A protein surface made of short loops and the edges of helices poses an awkward chemical problem. Its backbone amides and charged side chains are already well served by water, and a binder must repay the cost of displacing that water. The surface considered here belongs to the putative tautomerase YolI from Actinomycetota, and the binder is a helical miniprotein of 72 residues.

Target sequence: MPLVRIDVNEGRSRDELQLLSRGIHDAILAEYAIPERDYFHILTEHPAGQIFAQDAGLGFERTRGVVMIQIFTQGGRSQEAKQRLFAAVAGKLSEVGVAGEDVFIGYAENTAGDWSFGFGRAQYVTGELAVPKK

Starting binder sequence: SAALDELLRLIAKRANEYGLGNREFFKANRIAYRLAKKGMAAGLSPRQIKAIIRRYLRRARRRAEREVRRRQ

Here is the predicted structure of the unmutated complex.
């Protein structure tokens, strides 16, 4: 499982938005051993002037093309695996025309027992779903 | 590739600086990206590709500015 939130400025076509979401999912599939359909994304477009993406001291500027990504999943992956994922996401998004400077990723962790996929059940705890390998 | 990443940075930065509306910004990025890929496949130098992209983006800016005036 990851639950992914994707926040962008308005202006891309529906097809372009789908390519952003697919690219992120393909990066997760390439680096994490999740089921192919373990795909839970929320993509939100914002009116101009509502996304603020500046610089924490790296010396570059983001554009209106910024893609703000929050990846929320159970912990247990190594720092190296997360860094490979960050690189893979930026790589996939470059293939759909997003500059690396415009790819922003936050990563949040919980536990396998903190997920309910439906029916009010924790399917990783009940054994209805296998927890993906690290 | 590293070369493609650098071109994408140039495209996004220049289109943003030109003050295009968001729809025209993303259209210009898409077309400039396509031009960059074609230039690389044809063996053009990074300098040649950048010149082509700059020319396209300036035309896109002028078209967008005319469109804004027409609506006023």
């Amino acid at each position: 499982m990851p639950l992914v939130r994707i926040d962008v400025n308005e202006g891309r076509s529906r097809d372009e938005l789908q390519l952003l979401s697919r690219g992120i999912h393909d990066a997760i599939l390439a680096e994490y051993a999740i089921p192919e359909r373990d795909y839970f994304h929320i993509l939100t477009e914002h009116p101009a002037g509502q996304i603020f993406a500046q610089d924490a001291g790296l010396g570059f500027e983001r554009t209106r093309g910024v893609v703000m990504i929050q990846i929320f999943t159970q912990g247990g992956r190594s720092q190296e695996a997360k860094q490979r994922l960050f690189a893979a996401v930026a790589g996939k998004l470059s293939e759909v025309g997003v500059a690396g400077e415009d790819v922003f990723i936050g990563y949040a962790e919980n536990t396998a027992g903190d997920w309910s996929f439906g029916f009010g059940r924790a399917q990783y705890v009940t054994g209805e779903l296998a927890v993906p390998k690290k | 590739s590293a070369a493609l990443d650098e071109l994408l940075r140039l495209i996004a930065k220049r289109a943003n600086e030109y003050g295009l509306g968001n729809r025209e910004f993303f259209k210009a990025n898409r077309i400039a990206y396509r031009l960059a890929k074609k230039g690389m496949a044809a063996g053009l130098s990074p300098r040649q590709i950048k010149a082509i992209i700059r020319r396209y983006l300036r035309r896109a800016r002028r078209r967008a500015e005319r469109e804004v005036r027409r609506r006023q």

All structures and binding outcomes here are computer predictions, not measurements. Each variant is made from the best design so far, the incumbent, and compared with it. The first incumbent is the starting design, which cannot be placed reliably on the target, so its contacts are unknown.

Variant 1 combines L20→Y, in the loop after the binder's first helix, with F26→L in the second helix. The pair is predicted to harm binding. The variant has no dependable placement either, and the loss cannot be assigned to one substitution or the other.

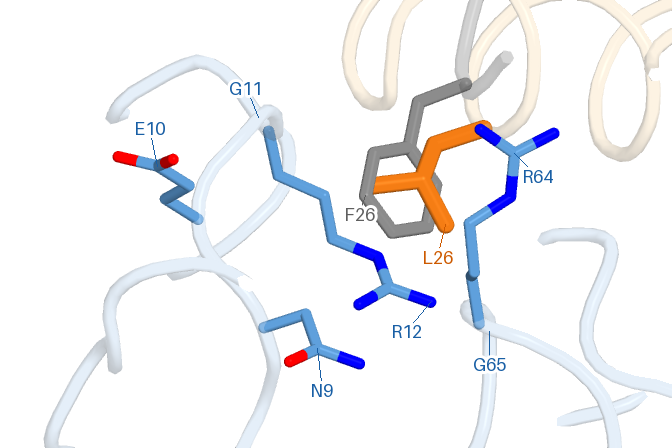
Binder substitution F26→L near target N9 to R12, R64 and G65, with the old side chain in gray, the new one in orange and the target residues in blue. Throughout, dashed lines are the polar contacts of just the one model drawn; the discussion ignores those that don't recur across predictions.

Variant 2 makes A15→W in the first helix, replacing a methyl group with a bulky indole. Predicted affinity declines. With no settled complex to inspect, the cause remains open.

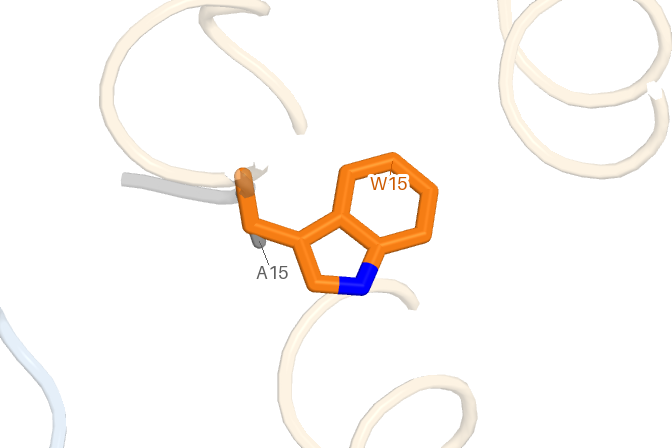
Binder substitution A15→W, with no target residue near enough to draw.

Variant 3 pairs A12→Q in the first helix with L20→M in the loop. The modelled binder is about as sticky as before, and the incumbent stays. This variant does adopt a defined position: Q12 rests on target T63 and hydrogen-bonds to the backbone and side chain of target R64, while the backbone of M20 also bonds to R64. Plausible contacts evidently need not add up to a better design.

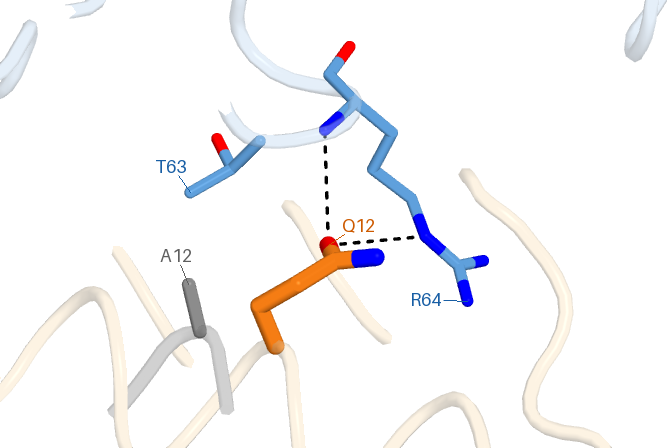
Binder substitution A12→Q beside target T63 and R64, with the old binder superimposed on the new pose.

Variant 4 makes F26→L alone, trading an aromatic ring for a smaller, branched group. The substitution is predicted to be harmful, and the placement stays uncertain. It may therefore account for some of the loss in variant 1, although the effect of L20→Y remains unknown.

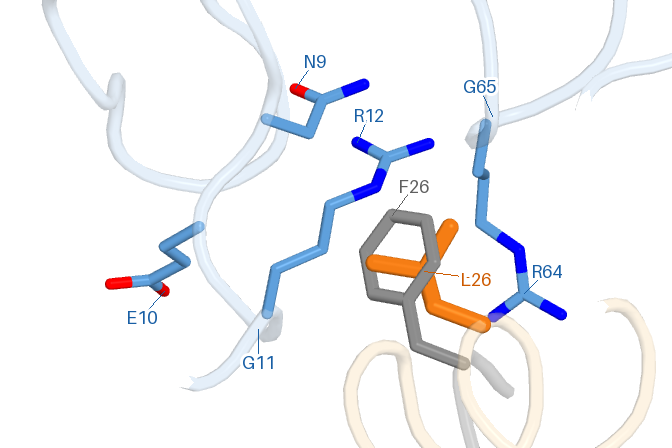
Binder substitution F26→L near target N9 to R12, R64 and G65.

Variant 5 puts a charge into the first helix with L8→E. Computed affinity falls. There are no reliable contacts to explain this, though a carboxylate would be costly if the position were shielded from water.

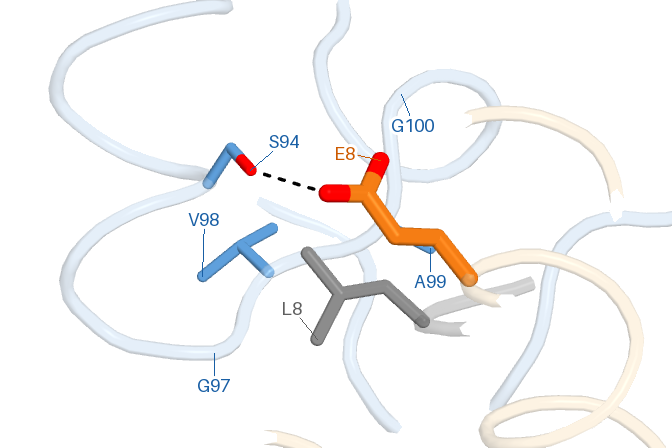
Binder substitution L8→E near target S94 and G97 to G100.

Variant 6 changes two residues a turn apart in the first helix, D5→Y and L8→V. Together they make the modelled binder stickier, and this variant becomes the incumbent. The complex is now well defined, with Y5 against target S94 and G100, and V8 against target G97, V98 and A99. These small, uncharged target residues probably favor close contact with nonpolar groups, but neither substitution can be credited alone.

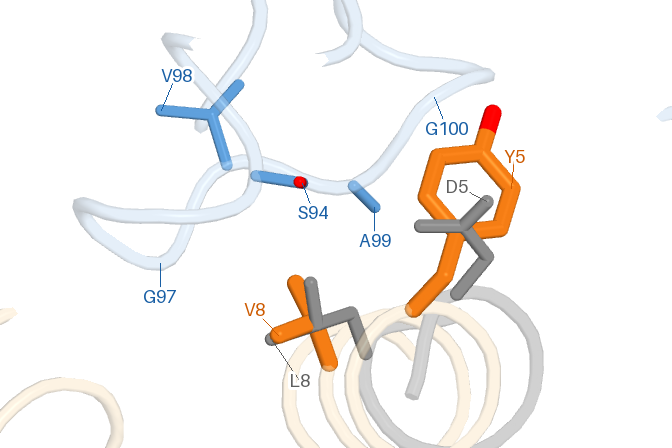
Binder substitutions D5→Y and L8→V beside target S94 and G97 to G100.

Variant 7 combines N16→G with L20→M. In the incumbent, N16 of the first helix lies against target T63 and hydrogen-bonds with target R64, using backbone and side-chain groups on both sides. The backbone of L20 also bonds to R64. The pair is predicted to be very harmful, and the defined placement is lost. Glycine removes the side-chain amide and tends to loosen helices, making it the likelier cause, though it is not tested separately.

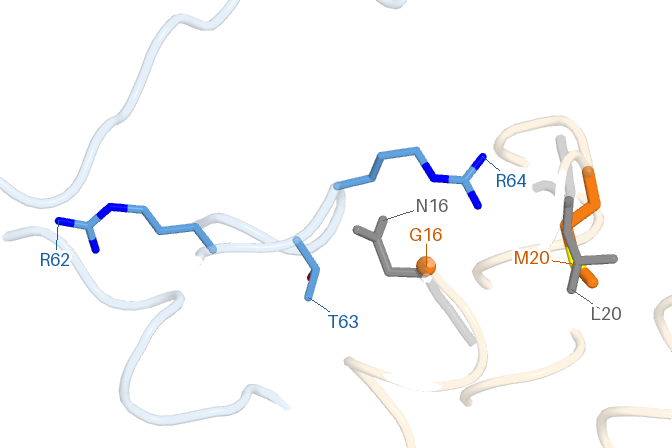
Binder substitutions N16→G and L20→M near target R62, T63 and R64.

Variant 8 makes F26→W, enlarging a ring that lies on target G11, R12 and G65. Predicted affinity declines, and the binder no longer settles in one position. Glycines expose backbone on which a flat ring can rest. Since leucine and tryptophan both fare worse, this patch seems to suit the particular size and shape of phenylalanine.

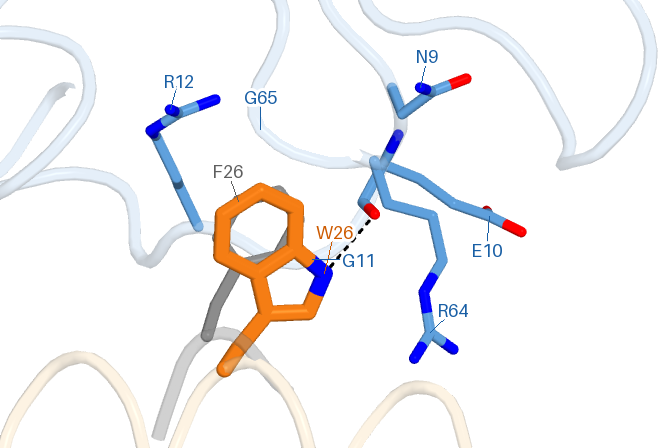
Binder substitution F26→W near target N9 to R12, R64 and G65.

Variant 9 uses N16→F and L20→W to put aromatic groups at two positions that hydrogen-bond to target R64. The modelled binder becomes less sticky. W20 keeps the backbone bond, but F16 only grazes R64. Contacts also shift along the first helix: binder L4 gains target S94 and A99, Y5 moves from target S94 and G100 to E101, and V8 loses target G97. Added bulk appears to be a poor replacement for the asparagine's hydrogen bonds.

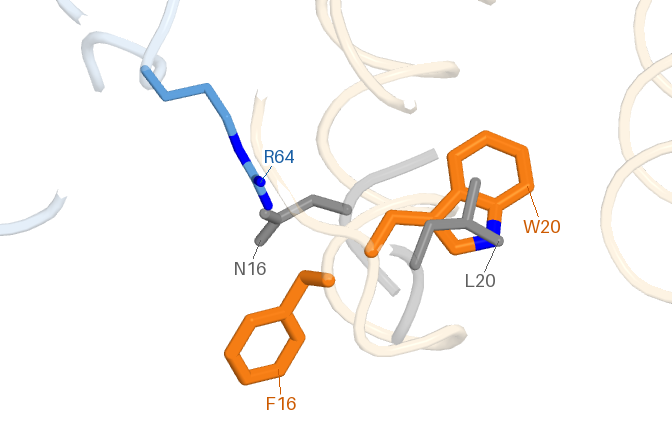
Binder substitutions N16→F and L20→W beside target R64, with the old binder superimposed on the new pose.

Variant 10 joins R9→K to N22→F. R9 in the first helix forms a salt bridge with target E101, and N22 in the second hydrogen-bonds to the backbone of target E10. The predicted harm is large, and no reliable complex remains. Lysine keeps the charge whereas phenylalanine cannot keep the hydrogen bond, which suggests, without proving, that position 22 matters more.

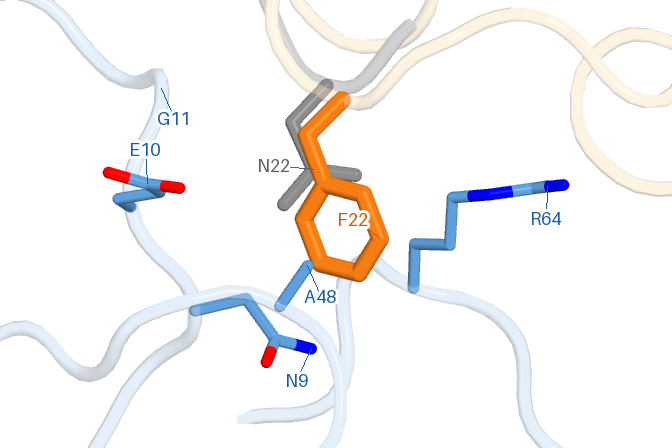
Binder substitution N22→F near target N9, E10, G11, A48 and R64.

Variant 11 makes N22→Q, lengthening by one methylene the side chain that bonds to target E10. Computed affinity drops sharply, and the placement is again undefined. An amide alone is thus insufficient. Hydrogen bonds depend on distance and angle, and asparagine probably has the reach that this stretch of backbone requires.

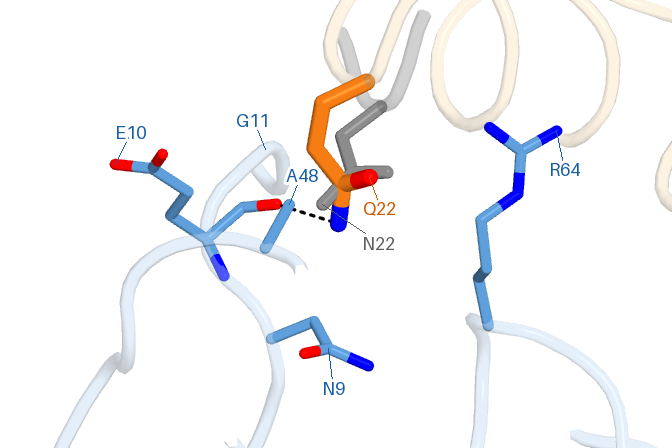
Binder substitution N22→Q near target N9, E10, G11, A48 and R64.

Variant 12 makes Y33→L in the second helix, where the tyrosine contacts target E95 and G97 and hydrogen-bonds to the E95 backbone. The modelled binder is far stickier, and it becomes the incumbent. L33 sits against target V96 and G97, while binder K37 now bonds to the E95 backbone. Leucine probably fits this nonpolar spot better, and the lysine makes up for the missing hydroxyl.

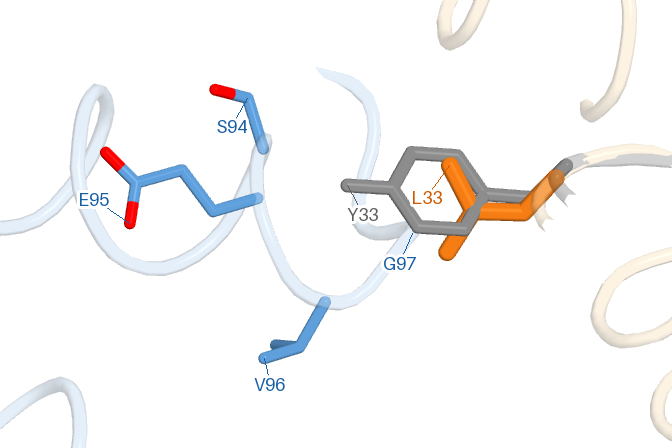
Binder substitution Y33→L beside target S94, E95, V96 and G97.

Variant 13 makes A12→Q on its own, at an alanine that only brushes target T63, A99 and D102. The substitution is predicted to be very harmful. Q12 contacts target A99 and bonds to the G97 backbone, and binder Y5 and N22 gain hydrogen bonds to target G100 and R64, respectively. However, binder N16 loses its backbone-mediated bonds with R64, and F25 leaves target G65. The larger residue seems to disturb the established fit. Its apparent tolerance in variant 3 comes alongside L20→M, and against an incumbent with no defined fit to lose.

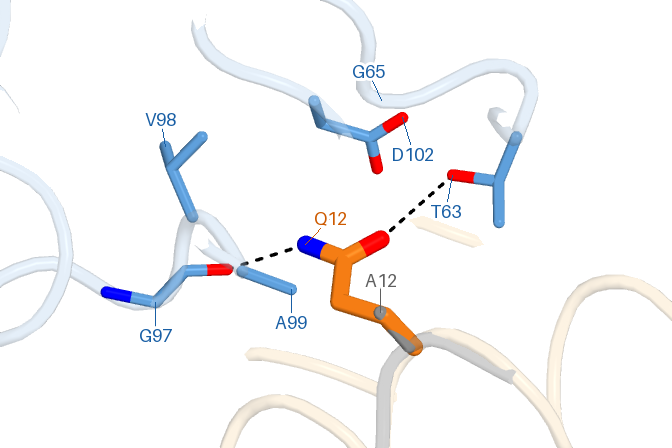
Binder substitution A12→Q among target T63, G65, G97 to A99 and D102.

Variant 14 makes Y18→I in the loop, where the tyrosine has no lasting contact with the target. Predicted affinity improves, and the substitution is carried forward. The backbone of I18 hydrogen-bonds to target R64, and binder Y5 gains contact with target A90. Because the new bond comes from the main chain, isoleucine probably acts by shaping the loop.

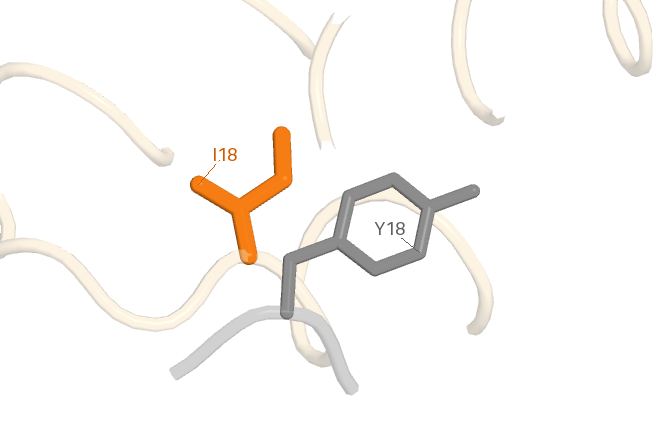
Binder substitution Y18→I, with no target residue near enough to draw.

Variant 15 combines N16→D, at the residue that engages target T63 and R64, with L44→A, in a later loop with no stable target contact. The modelled binder is less sticky. D16 retains most of the asparagine's contacts and forms a salt bridge with R64, and A44 remains unengaged. However, I18 loses its bond to R64 and Y5 loses target A90. The charge pair may come at the expense of the surrounding network, although an indirect effect of L44→A cannot be excluded.

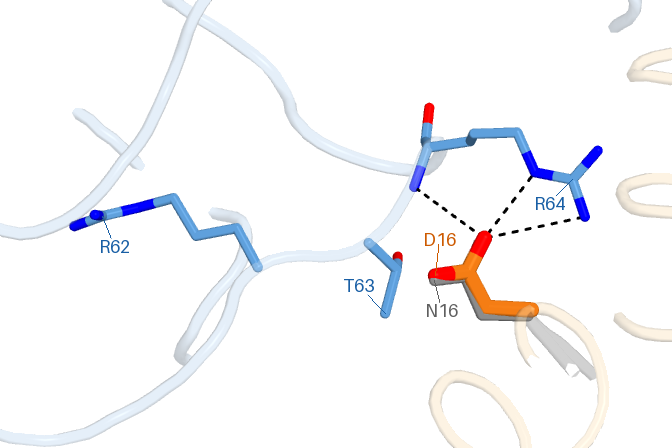
Binder substitution N16→D beside target R62, T63 and R64.

Variant 16 makes N29→D in the second helix, where the asparagine hydrogen-bonds to the backbone of target G97. The change is predicted to harm binding. D29 makes only glancing contact with G97. The likely reason is that an amide can donate a hydrogen bond to a backbone carbonyl, whereas a carboxylate cannot.

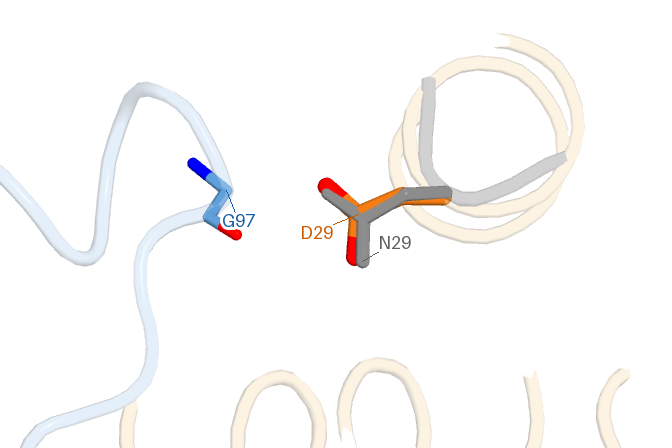
Binder substitution N29→D beside target G97.

Variant 17 makes I18→E, at the loop residue whose backbone bonds to target R64. Computed affinity falls steeply. E18 has no persistent target contact, and binder Y5 again loses target A90. As with tyrosine, the backbone bond is absent, which supports the idea that a branched, nonpolar residue holds the loop in a useful shape.

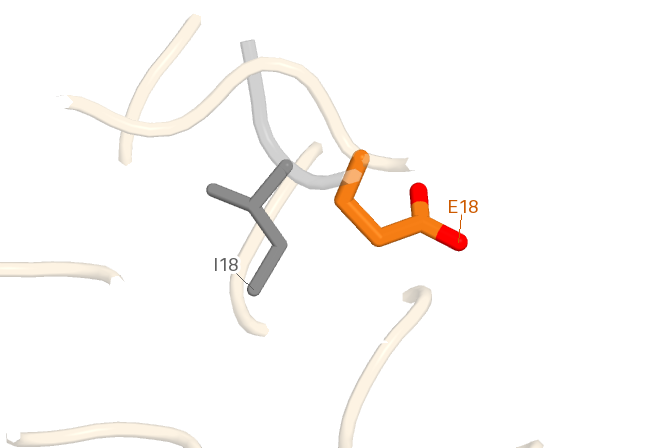
Binder substitution I18→E, with no target residue near enough to draw.

Variant 18 makes F25→E in the second helix, replacing a ring that covers target T63, R64 and G65. The modelled binder is far less sticky. E25 forms a salt bridge with R64, but binder N16, I18 and L20 each lose a hydrogen bond to that arginine. The ring probably helps position R64 for these partners, whereas the carboxylate may draw it away.

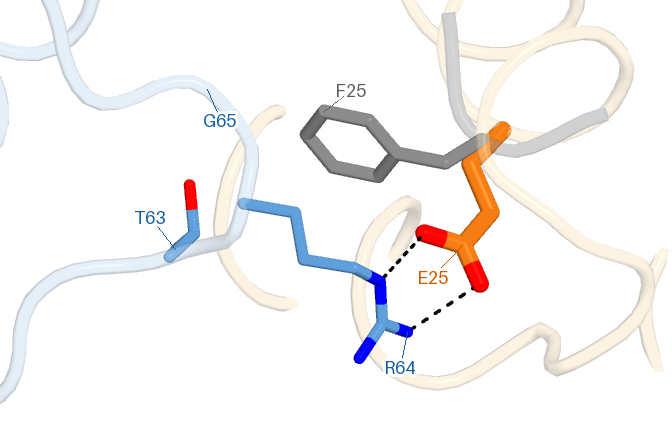
Binder substitution F25→E beside target T63, R64 and G65.

Variant 19 makes Q48→E in the third helix, at a residue with no sustained target contact. The substitution is predicted to be inconsequential, and the incumbent stays. E48 does not engage the target either, which presumably explains why the added charge matters so little.

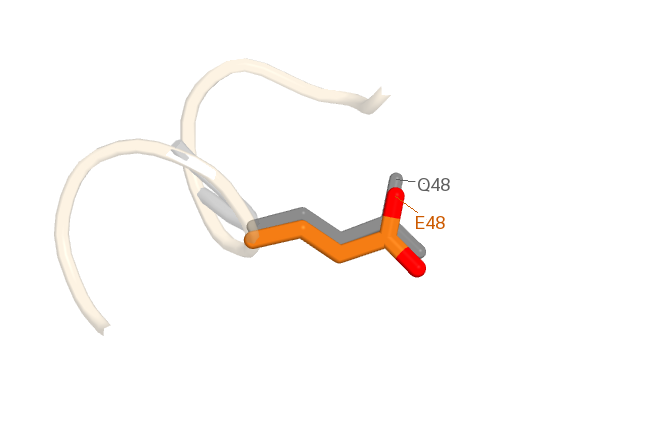
Binder substitution Q48→E, with no target residue near enough to draw.

The best design overall is variant 14, which carries D5→Y, L8→V, Y18→I and Y33→L. Its modelled interface is well defined, and its predicted binding is far better than that of the starting design.

Final binder sequence: SAALYELVRLIAKRANEIGLGNREFFKANRIALRLAKKGMAAGLSPRQIKAIIRRYLRRARRRAEREVRRRQ

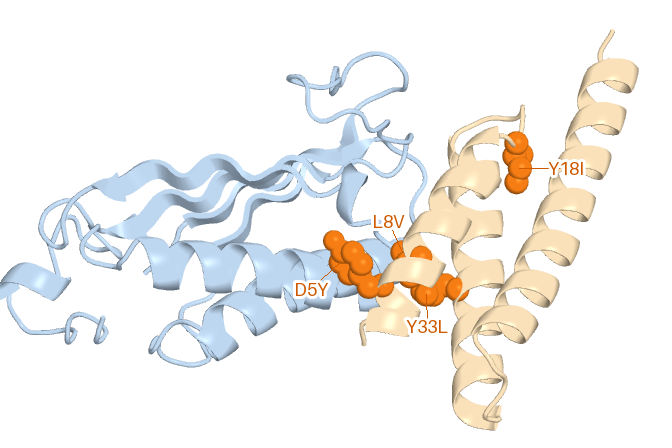
The whole final complex, with the target in pale blue, the binder in pale orange and the side chains that differ from the start as orange spheres.

The predictions favor a binder that engages two main regions of this target. The first, target A90 to E101, takes nonpolar contact from binder Y5, V8 and L33, with the first two supported as a pair. Around these, N29 and K37 hydrogen-bond to target backbone, and position 29 needs its amide. Salt bridges from binder R9 to target E101, and elsewhere from R30 to target E16, appear in the model but are not tested in isolation.

The second region centers on target R64 and the neighboring E10 to R12 loop. Here the predictions favor asparagine at binder positions 16 and 22, phenylalanine at 25 and 26, and isoleucine at 18, with the backbone of residues 18 and 20 bonding to the arginine. Position 12, between the two regions, is best kept small. The changes to avoid are resizing the side chains at 22 and 26 and introducing carboxylates at 8, 18, 25, 29 and probably 16, even where a salt bridge to target R64 is on offer.